# Interface replacements in a minibinder against a putative DnaJ chaperone

The target was a putative chaperone protein DnaJ from Entelegynae, possibly a single domain of it. All structures and binding outcomes here were computed rather than measured.

Target sequence: MADHYKVLGVSSTASREELKSCYHNLVREHHPDKSSSQDGSNFCQIQEAWEVLSDDNRRRQYDAEIKAAELKTVHPVQEEVSLHEMLFDQDLKQYQKSCRCGGSYVFDESDVCEQYLLVDCDNCSLSIVVDCIHKSS

Starting binder sequence: SRAATRAAIRALAARYVATADSDDERERIRALRERMLADYDRYVARKNGDPDADLEDINLDELSDLEIIFLHYVWYMKGQQ

This is the structural model for those sequences.
Amino acid sequence: MADHYKVLGVSSTASREELKSCYHNLVREHHPDKSSSQDGSNFCQIQEAWEVLSDDNRRRQYDAEIKAAELKTVHPVQEEVSLHEMLFDQDLKQYQKSCRCGGSYVFDESDVCEQYLLVDCDNCSLSIVVDCIHKSS
Amino acid sequence: SRAATRAAIRALAARYVATADSDDERERIRALRERMLADYDRYVARKNGDPDADLEDINLDELSDLEIIFLHYVWYMKGQQ
Repeated sequence: MADHYKVLGVSSTASREELKSCYHNLVREHHPDKSSSQDGSNFCQIQEAWEVLSDDNRRRQYDAEIKAAELKTVHPVQEEVSLHEMLFDQDLKQYQKSCRCGGSYVFDESDVCEQYLLVDCDNCSLSIVVDCIHKSS
Repeated sequence: SRAATRAAIRALAARYVATADSDDERERIRALRERMLADYDRYVARKNGDPDADLEDINLDELSDLEIIFLHYVWYMKGQQ
């Protein structure tokens, strides 16, 4: 999967103004007075990157997907689950899900974030990623 | 080919019309399509010796994000000729 920030040649922390400036420079390189023909796939990658990163909502979704992928790469994740798929214990204020090994994935309500949460099984080396994005409106 | 390029511009506009949230936005996209077709026709006229058909003075800072997307596509297609 092409990294949209690399395609535009910007930092993932770039401001909207920086994104726009870098995209404009790439657009100017396609001006008909400047270059010989280019690979159409490079053009398509540039347009897709700009369409995603120039919309604040789509950029936030894209950044969240990158974060989730980084969590899965650093920790060998066996499953991604939504927060509503977890059981909630009202007395303990904890979310729970059974592991196939017989152990459990458990975390406190206070650990819930507005992104993704990595939870290790209490008995084996498996982990899950809990999608908490839809908890925030 | 001129016909292929014009068809591609229409196809790009159709994609954005299909995803638009309002009739007002769809109408703006159709107007943009017609401007880009006209810009391409001026480019072709310039290659045929009309010096007034120059698109080189467009200030990208004055364009909306959608206008720049369409302009980029038109410039890329011109560069493929």

The 81-residue binder engaged mainly through helix 3, whose I68, I69, H72, Y73, W75 and Y76 covered a largely aromatic target surface including Y23, V27, H30, F43 and W50. The preceding binder loop contributed L60 and D65, while helix 1 reached target E51.

## 1. Y76S

The predicted affinity with Y76S trailed that of the starting design. On helix 3, Y76 had rested against target H30, G40 and F43 and hydrogen-bonded to the G40 backbone. The variant could not be placed reliably, but serine was probably too short to cover this patch.

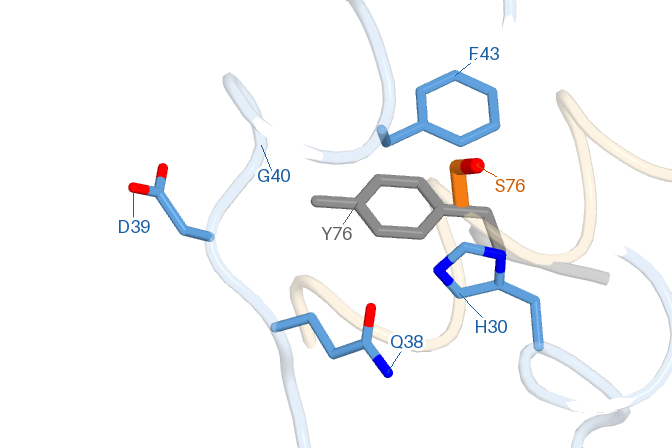
Y76S overlaid on the earlier pose near target H30, G40 and F43, with the old side chain gray, the new orange and target residues blue. The close-ups each come from a single predicted structure, whose polar contacts are dashed; the discussion ignores those that don't recur across predictions.

## 2. L60G

The L60G variant was predicted to bind less strongly than the start. Loop residue L60 had lain against target H24, V27 and R28. Glycine removed that hydrophobic side chain and may also have loosened the loop.

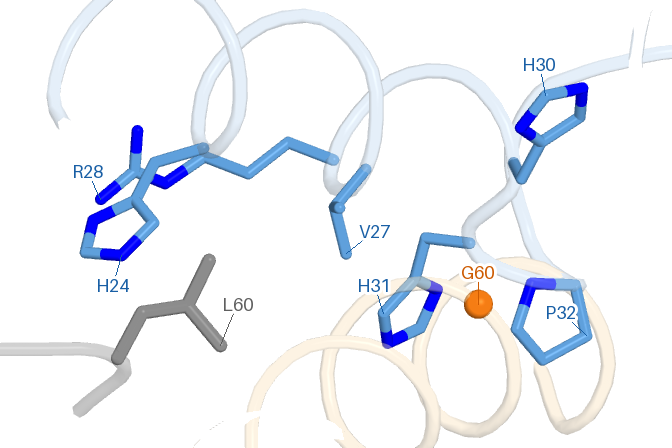
L60G on the earlier pose, beside target H24, V27 and R28.

## 3. Y76R

Relative to the start, Y76R made a poorer predicted binder. Arginine offered length, but its flexible, charged chain presumably substituted badly for a ring beside target H30 and F43.

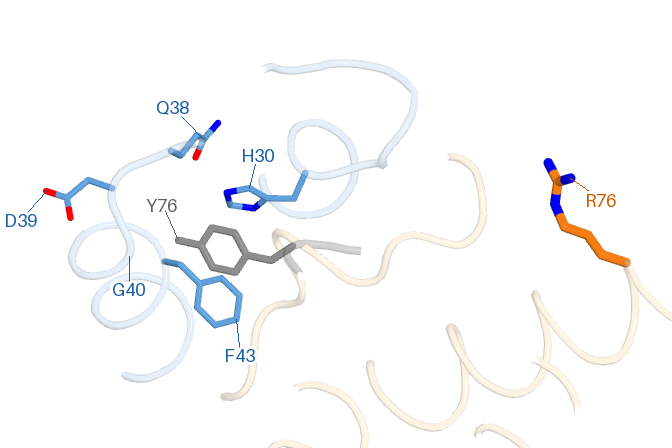
Y76R on the earlier pose, near target H30, G40 and F43.

## 4. L60Q

Versus the start, L60Q was modelled as the weaker binder. Glutamine is roughly leucine's size but polar, suggesting that the patch around target V27 needed nonpolar surface as well as bulk.

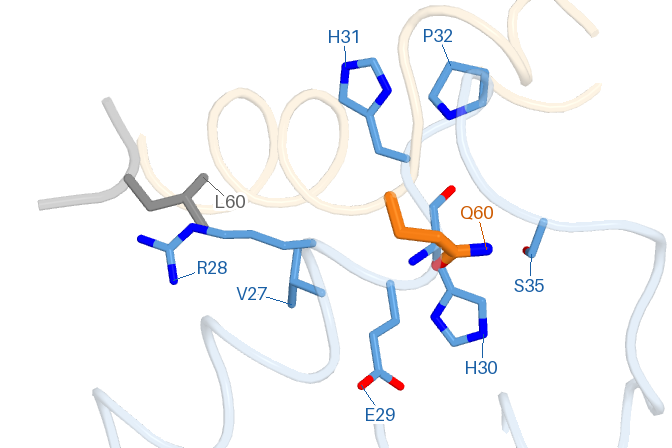
L60Q on the earlier pose, near target V27 and R28.

## 5. R15Y/Y16R

Tried R15Y/Y16R; binding held about steady, per model, and the start was retained. On helix 1, R15 had formed a salt bridge and Y16 a hydrogen bond with target E51. The new geometry was uncertain, so the swapped pair may have compensated, or those contacts mattered little.

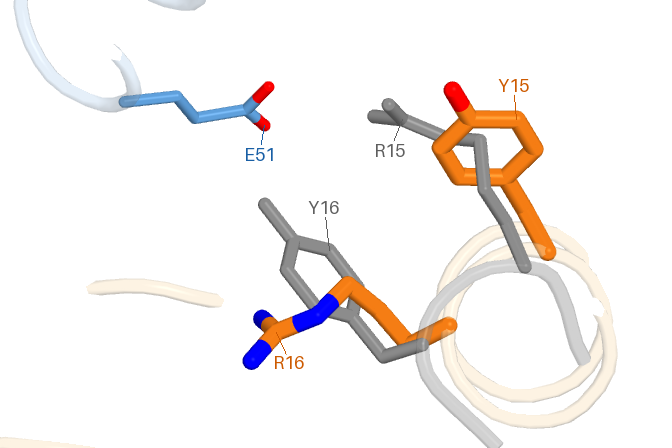
R15Y/Y16R on the earlier pose, beside target E51.

## 6. Y73S

The computed affinity with Y73S exceeded that of the start, and the replacement was carried forward. This helix 3 position traded packing against target F43 for a hydrogen bond to target Q47, which a small polar residue may have suited better. Binder R15 and Y16 both lost their bonds to target E51, suggesting that these were dispensable.

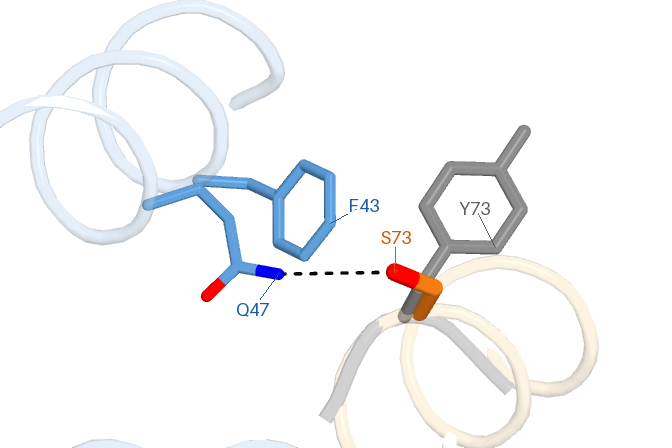
Y73S beside target F43 and Q47.

## 7. H72W/Q80H

The H72W/Q80H variant was expected to bind far less strongly than the best design so far. On helix 3, H72 had nestled among target V27, H30, F43, I46 and Q47, hydrogen-bonding to H30 and Q47, whereas binder Q80 only grazed target Q38. Crowding by tryptophan was the likelier cause, though neither replacement was tested alone.

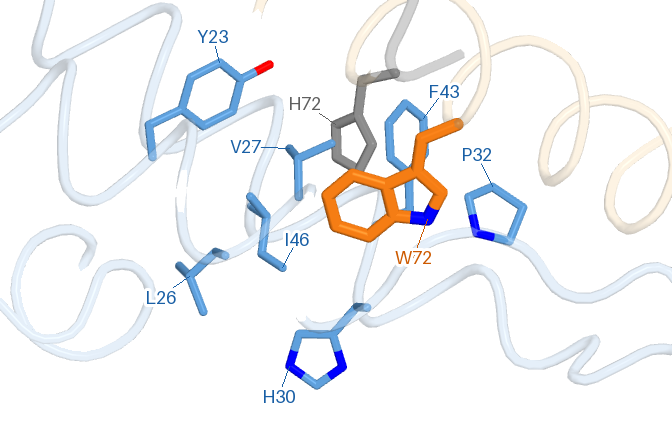
H72W among target V27, H30, F43 and I46.

## 8. I69P/Y76I

Relative to the best design so far, I69P/Y76I made a better predicted binder, and both replacements were adopted. Early in helix 3, where proline is more easily tolerated, position 69 kept its backbone hydrogen bond with target Q47 but lost its packing against W50. Binder I76 met target H30 and F43, where tyrosine had met G40 and F43.

Elsewhere, binder Y16 gained a hydrogen bond to target Q47, binder D65 gained a backbone hydrogen bond with target W50, and binder H72 stopped packing against Q47. This trial alone could not apportion the credit.

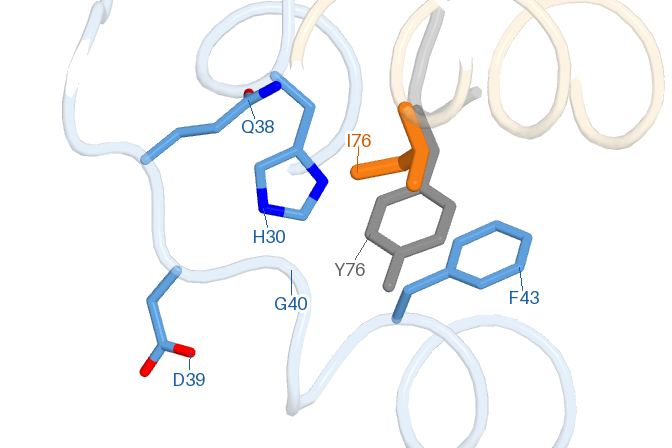
Y76I near target H30, G40 and F43.

## 9. H72F/S73Y

Versus the best design so far, H72F/S73Y was modelled as much the weaker binder. Phenylalanine could not reproduce histidine's hydrogen bond to target H30, and tyrosine displaced the serine bonded to target Q47. Either change could have contributed.

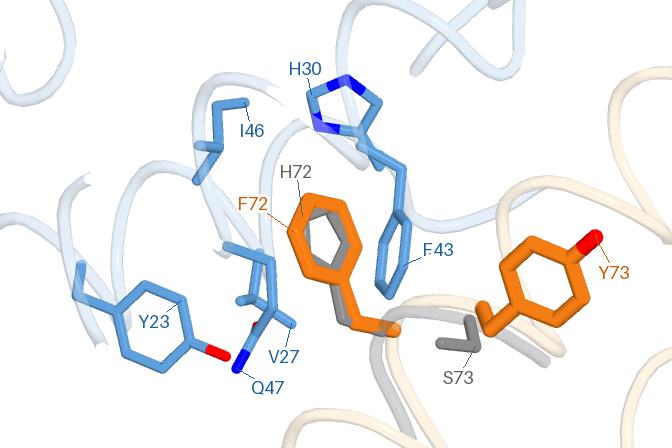
H72F/S73Y near target H30, F43 and Q47.

## 10. L60G

Tried L60G on the best design so far; binding dropped sharply, per model. Leucine had still covered target H24, V27 and R28, and the changes in helix 3 apparently could not make up for its removal.

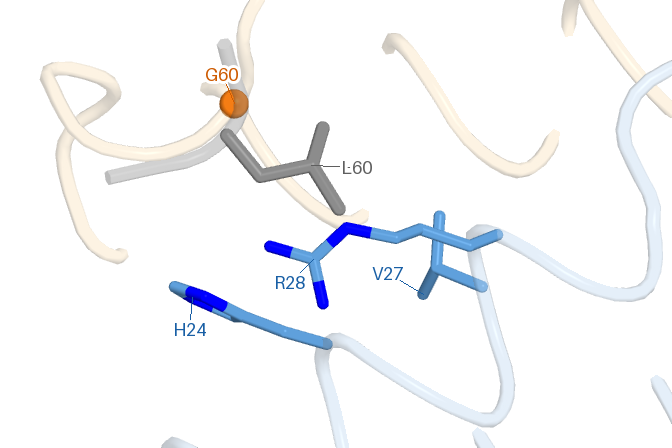
L60G on the earlier pose, facing target H24, V27 and R28.

## 11. I76Y

The predicted affinity with I76Y exceeded that of the best design so far, and tyrosine was kept. It lay against target G40 and F43, where isoleucine had met H30 and F43, and its flat ring probably fitted better. The design now differed from that of trial 6 only by I69P, which pointed to proline as the useful replacement in trial 8.

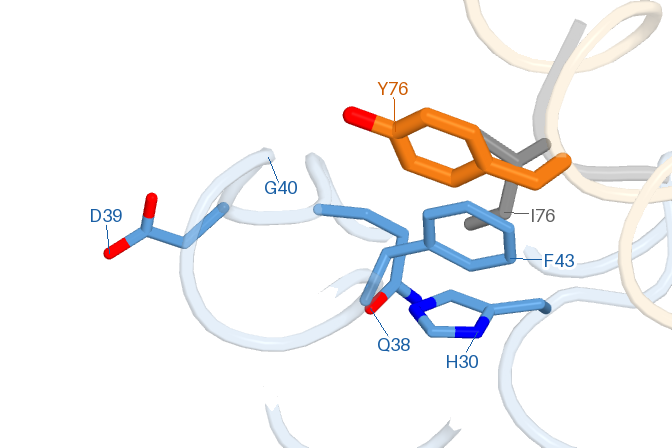
I76Y beside target H30, G40 and F43.

## 12. L63S/H72N

The L63S/H72N variant was predicted to bind far less strongly than the best design so far. Loop residue L63 had only brushed target K20. Asparagine at 72 could still hydrogen-bond but probably underfilled the space among target V27, F43 and I46. An effect of L63S on the loop remained possible.

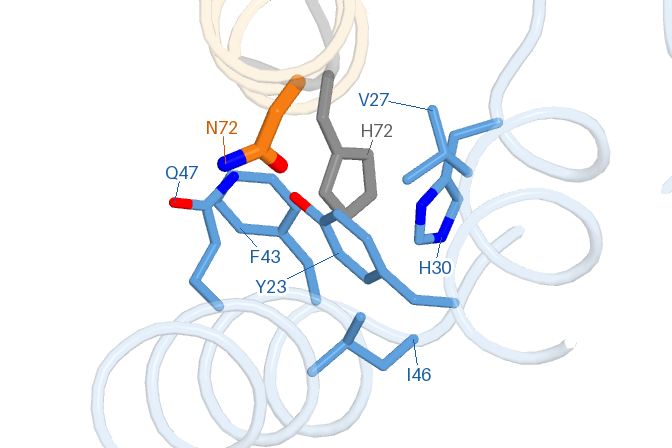
H72N on the earlier pose, among target V27, H30, F43 and I46.

## 13. D61R/S73Q

Relative to the best design so far, D61R/S73Q made a much poorer predicted binder. Loop residue D61 had hydrogen-bonded to target H24, while binder S73 now only skimmed target F43 and Q47. Arginine may have been repelled by target R28, or glutamine may have crowded the interface.

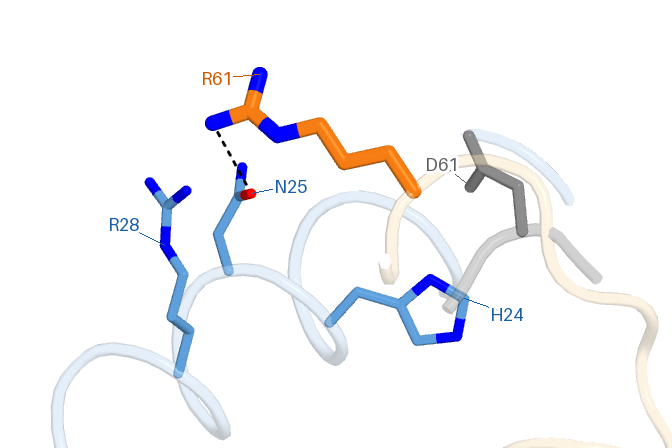
D61R near target H24 and R28.

## 14. P69I/W75F

Versus the best design so far, P69I/W75F was computed to be far weaker. Binder P69 had contacted target Q47 and W50, and W75 on helix 3 had spanned target V27, H30, H31 and P32. Losing the favorable proline and shrinking the ring could both have hurt.

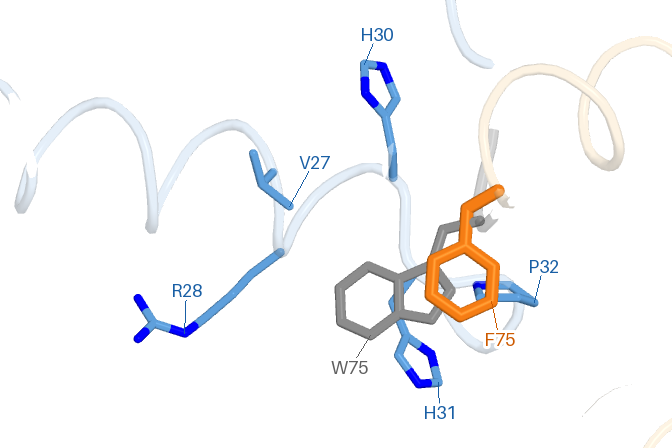
W75F on the earlier pose, beside target V27, H31 and P32.

## 15. T19K/I68L

Tried T19K/I68L; binding rose, per model, giving a new best design so far. On helix 1, lysine formed a salt bridge with target E51, where threonine had lacked a stable partner. On helix 3, leucine kept isoleucine's contacts with target Y23 and H24 but not V27. Binder D65 lost its salt bridge to target K20, and binder W75 its packing against target H30. The new charge pair may have helped, but its effect was not isolated.

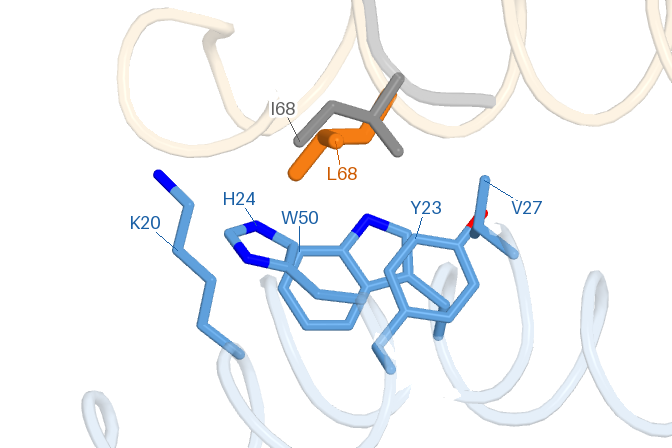
I68L near target Y23, H24 and V27.

## 16. D65A/L68F

The predicted affinity with D65A/L68F fell far below that of the best design so far. Loop residue D65 had paired with target R16 and met target W50 through packing and a backbone hydrogen bond. Alanine removed the charge, while phenylalanine may have been too bulky against target Y23 and H24.

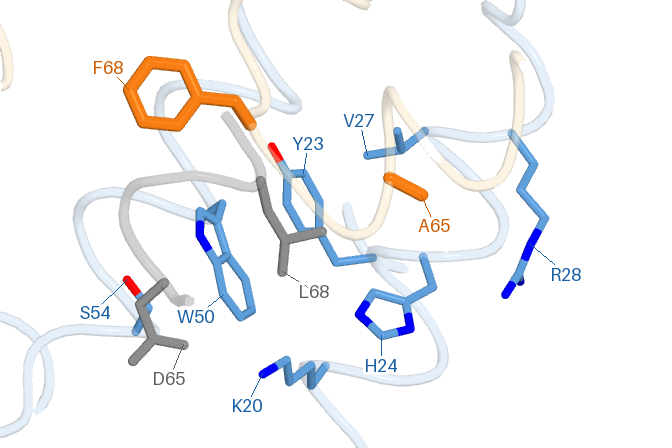
D65A/L68F on the earlier pose, near target Y23, H24 and W50.

## 17. L60G

The L60G variant was expected to bind less strongly than the best design so far. Leucine's packing against target H24, V27 and R28 dwindled to a glancing contact with H24. Binder D61 and D65 gained salt bridges to target R28 and K20, respectively, but these apparently did not compensate.

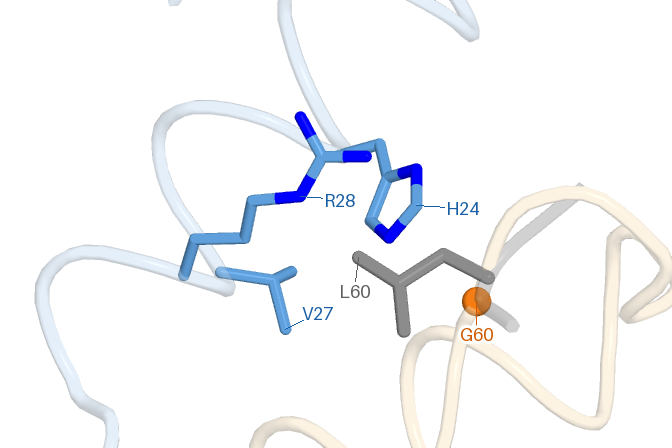
L60G beside target H24, V27 and R28.

## 18. D65T

Relative to the best design so far, D65T made a much poorer predicted binder. Neutral, branched threonine could not keep the salt bridge to target R16 and may have disturbed the loop against target W50. This suggested that losing aspartate had also mattered in trial 16.

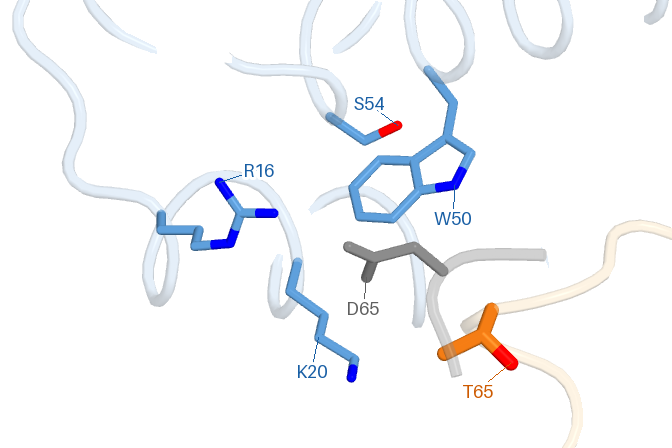
D65T on the earlier pose, near target R16, K20 and W50.

## 19. K78M

Versus the best design so far, K78M was modelled as the stronger binder and was kept. Both residues lay against target P32 from late in helix 3, so the contacts did not explain the gain. Uncharged methionine may have better suited the nonpolar proline ring.

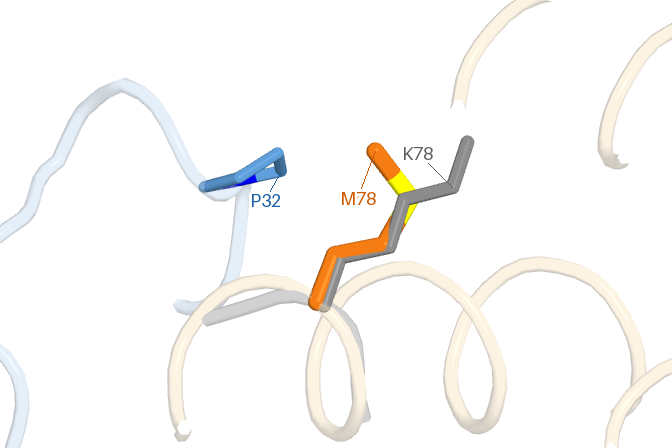
K78M beside target P32.

## The final design and what the target wants

The best design overall carried T19K/I68L/I69P/Y73S/K78M. It was predicted to bind far better than the start, with a confidently modelled interface.

Final binder sequence: SRAATRAAIRALAARYVAKADSDDERERIRALRERMLADYDRYVARKNGDPDADLEDINLDELSDLELPFLHSVWYMMGQQ

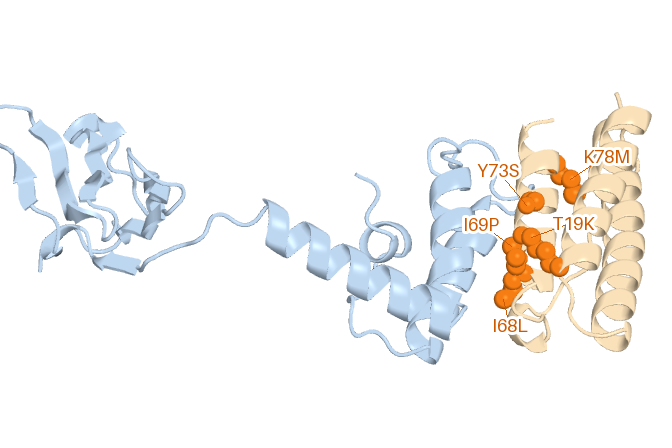
The final complex, with the target pale blue, the binder pale orange and side chains that differ from the start as orange spheres.

The predictions favored an interface carried by helix 3 and its preceding loop. Single replacements supported hydrophobic L60 against target V27, acidic D65 near target R16 and W50, small polar S73 by target Q47, aromatic Y76 over target G40 and F43, and nonpolar M78 on target P32. Comparison across trials supported proline at binder position 69.

Evidence for binder H72, W75, D61, L68 and K19 came only from paired replacements, and the K19 salt bridge did not persist in the final model. Still, every variant lacking H72 fared far worse, consistent with a site that wanted a compact, hydrogen-bonding ring. The predictions argued against replacing that histidine, putting glycine or a polar residue at 60, neutralizing 65, or giving up the ring at 76.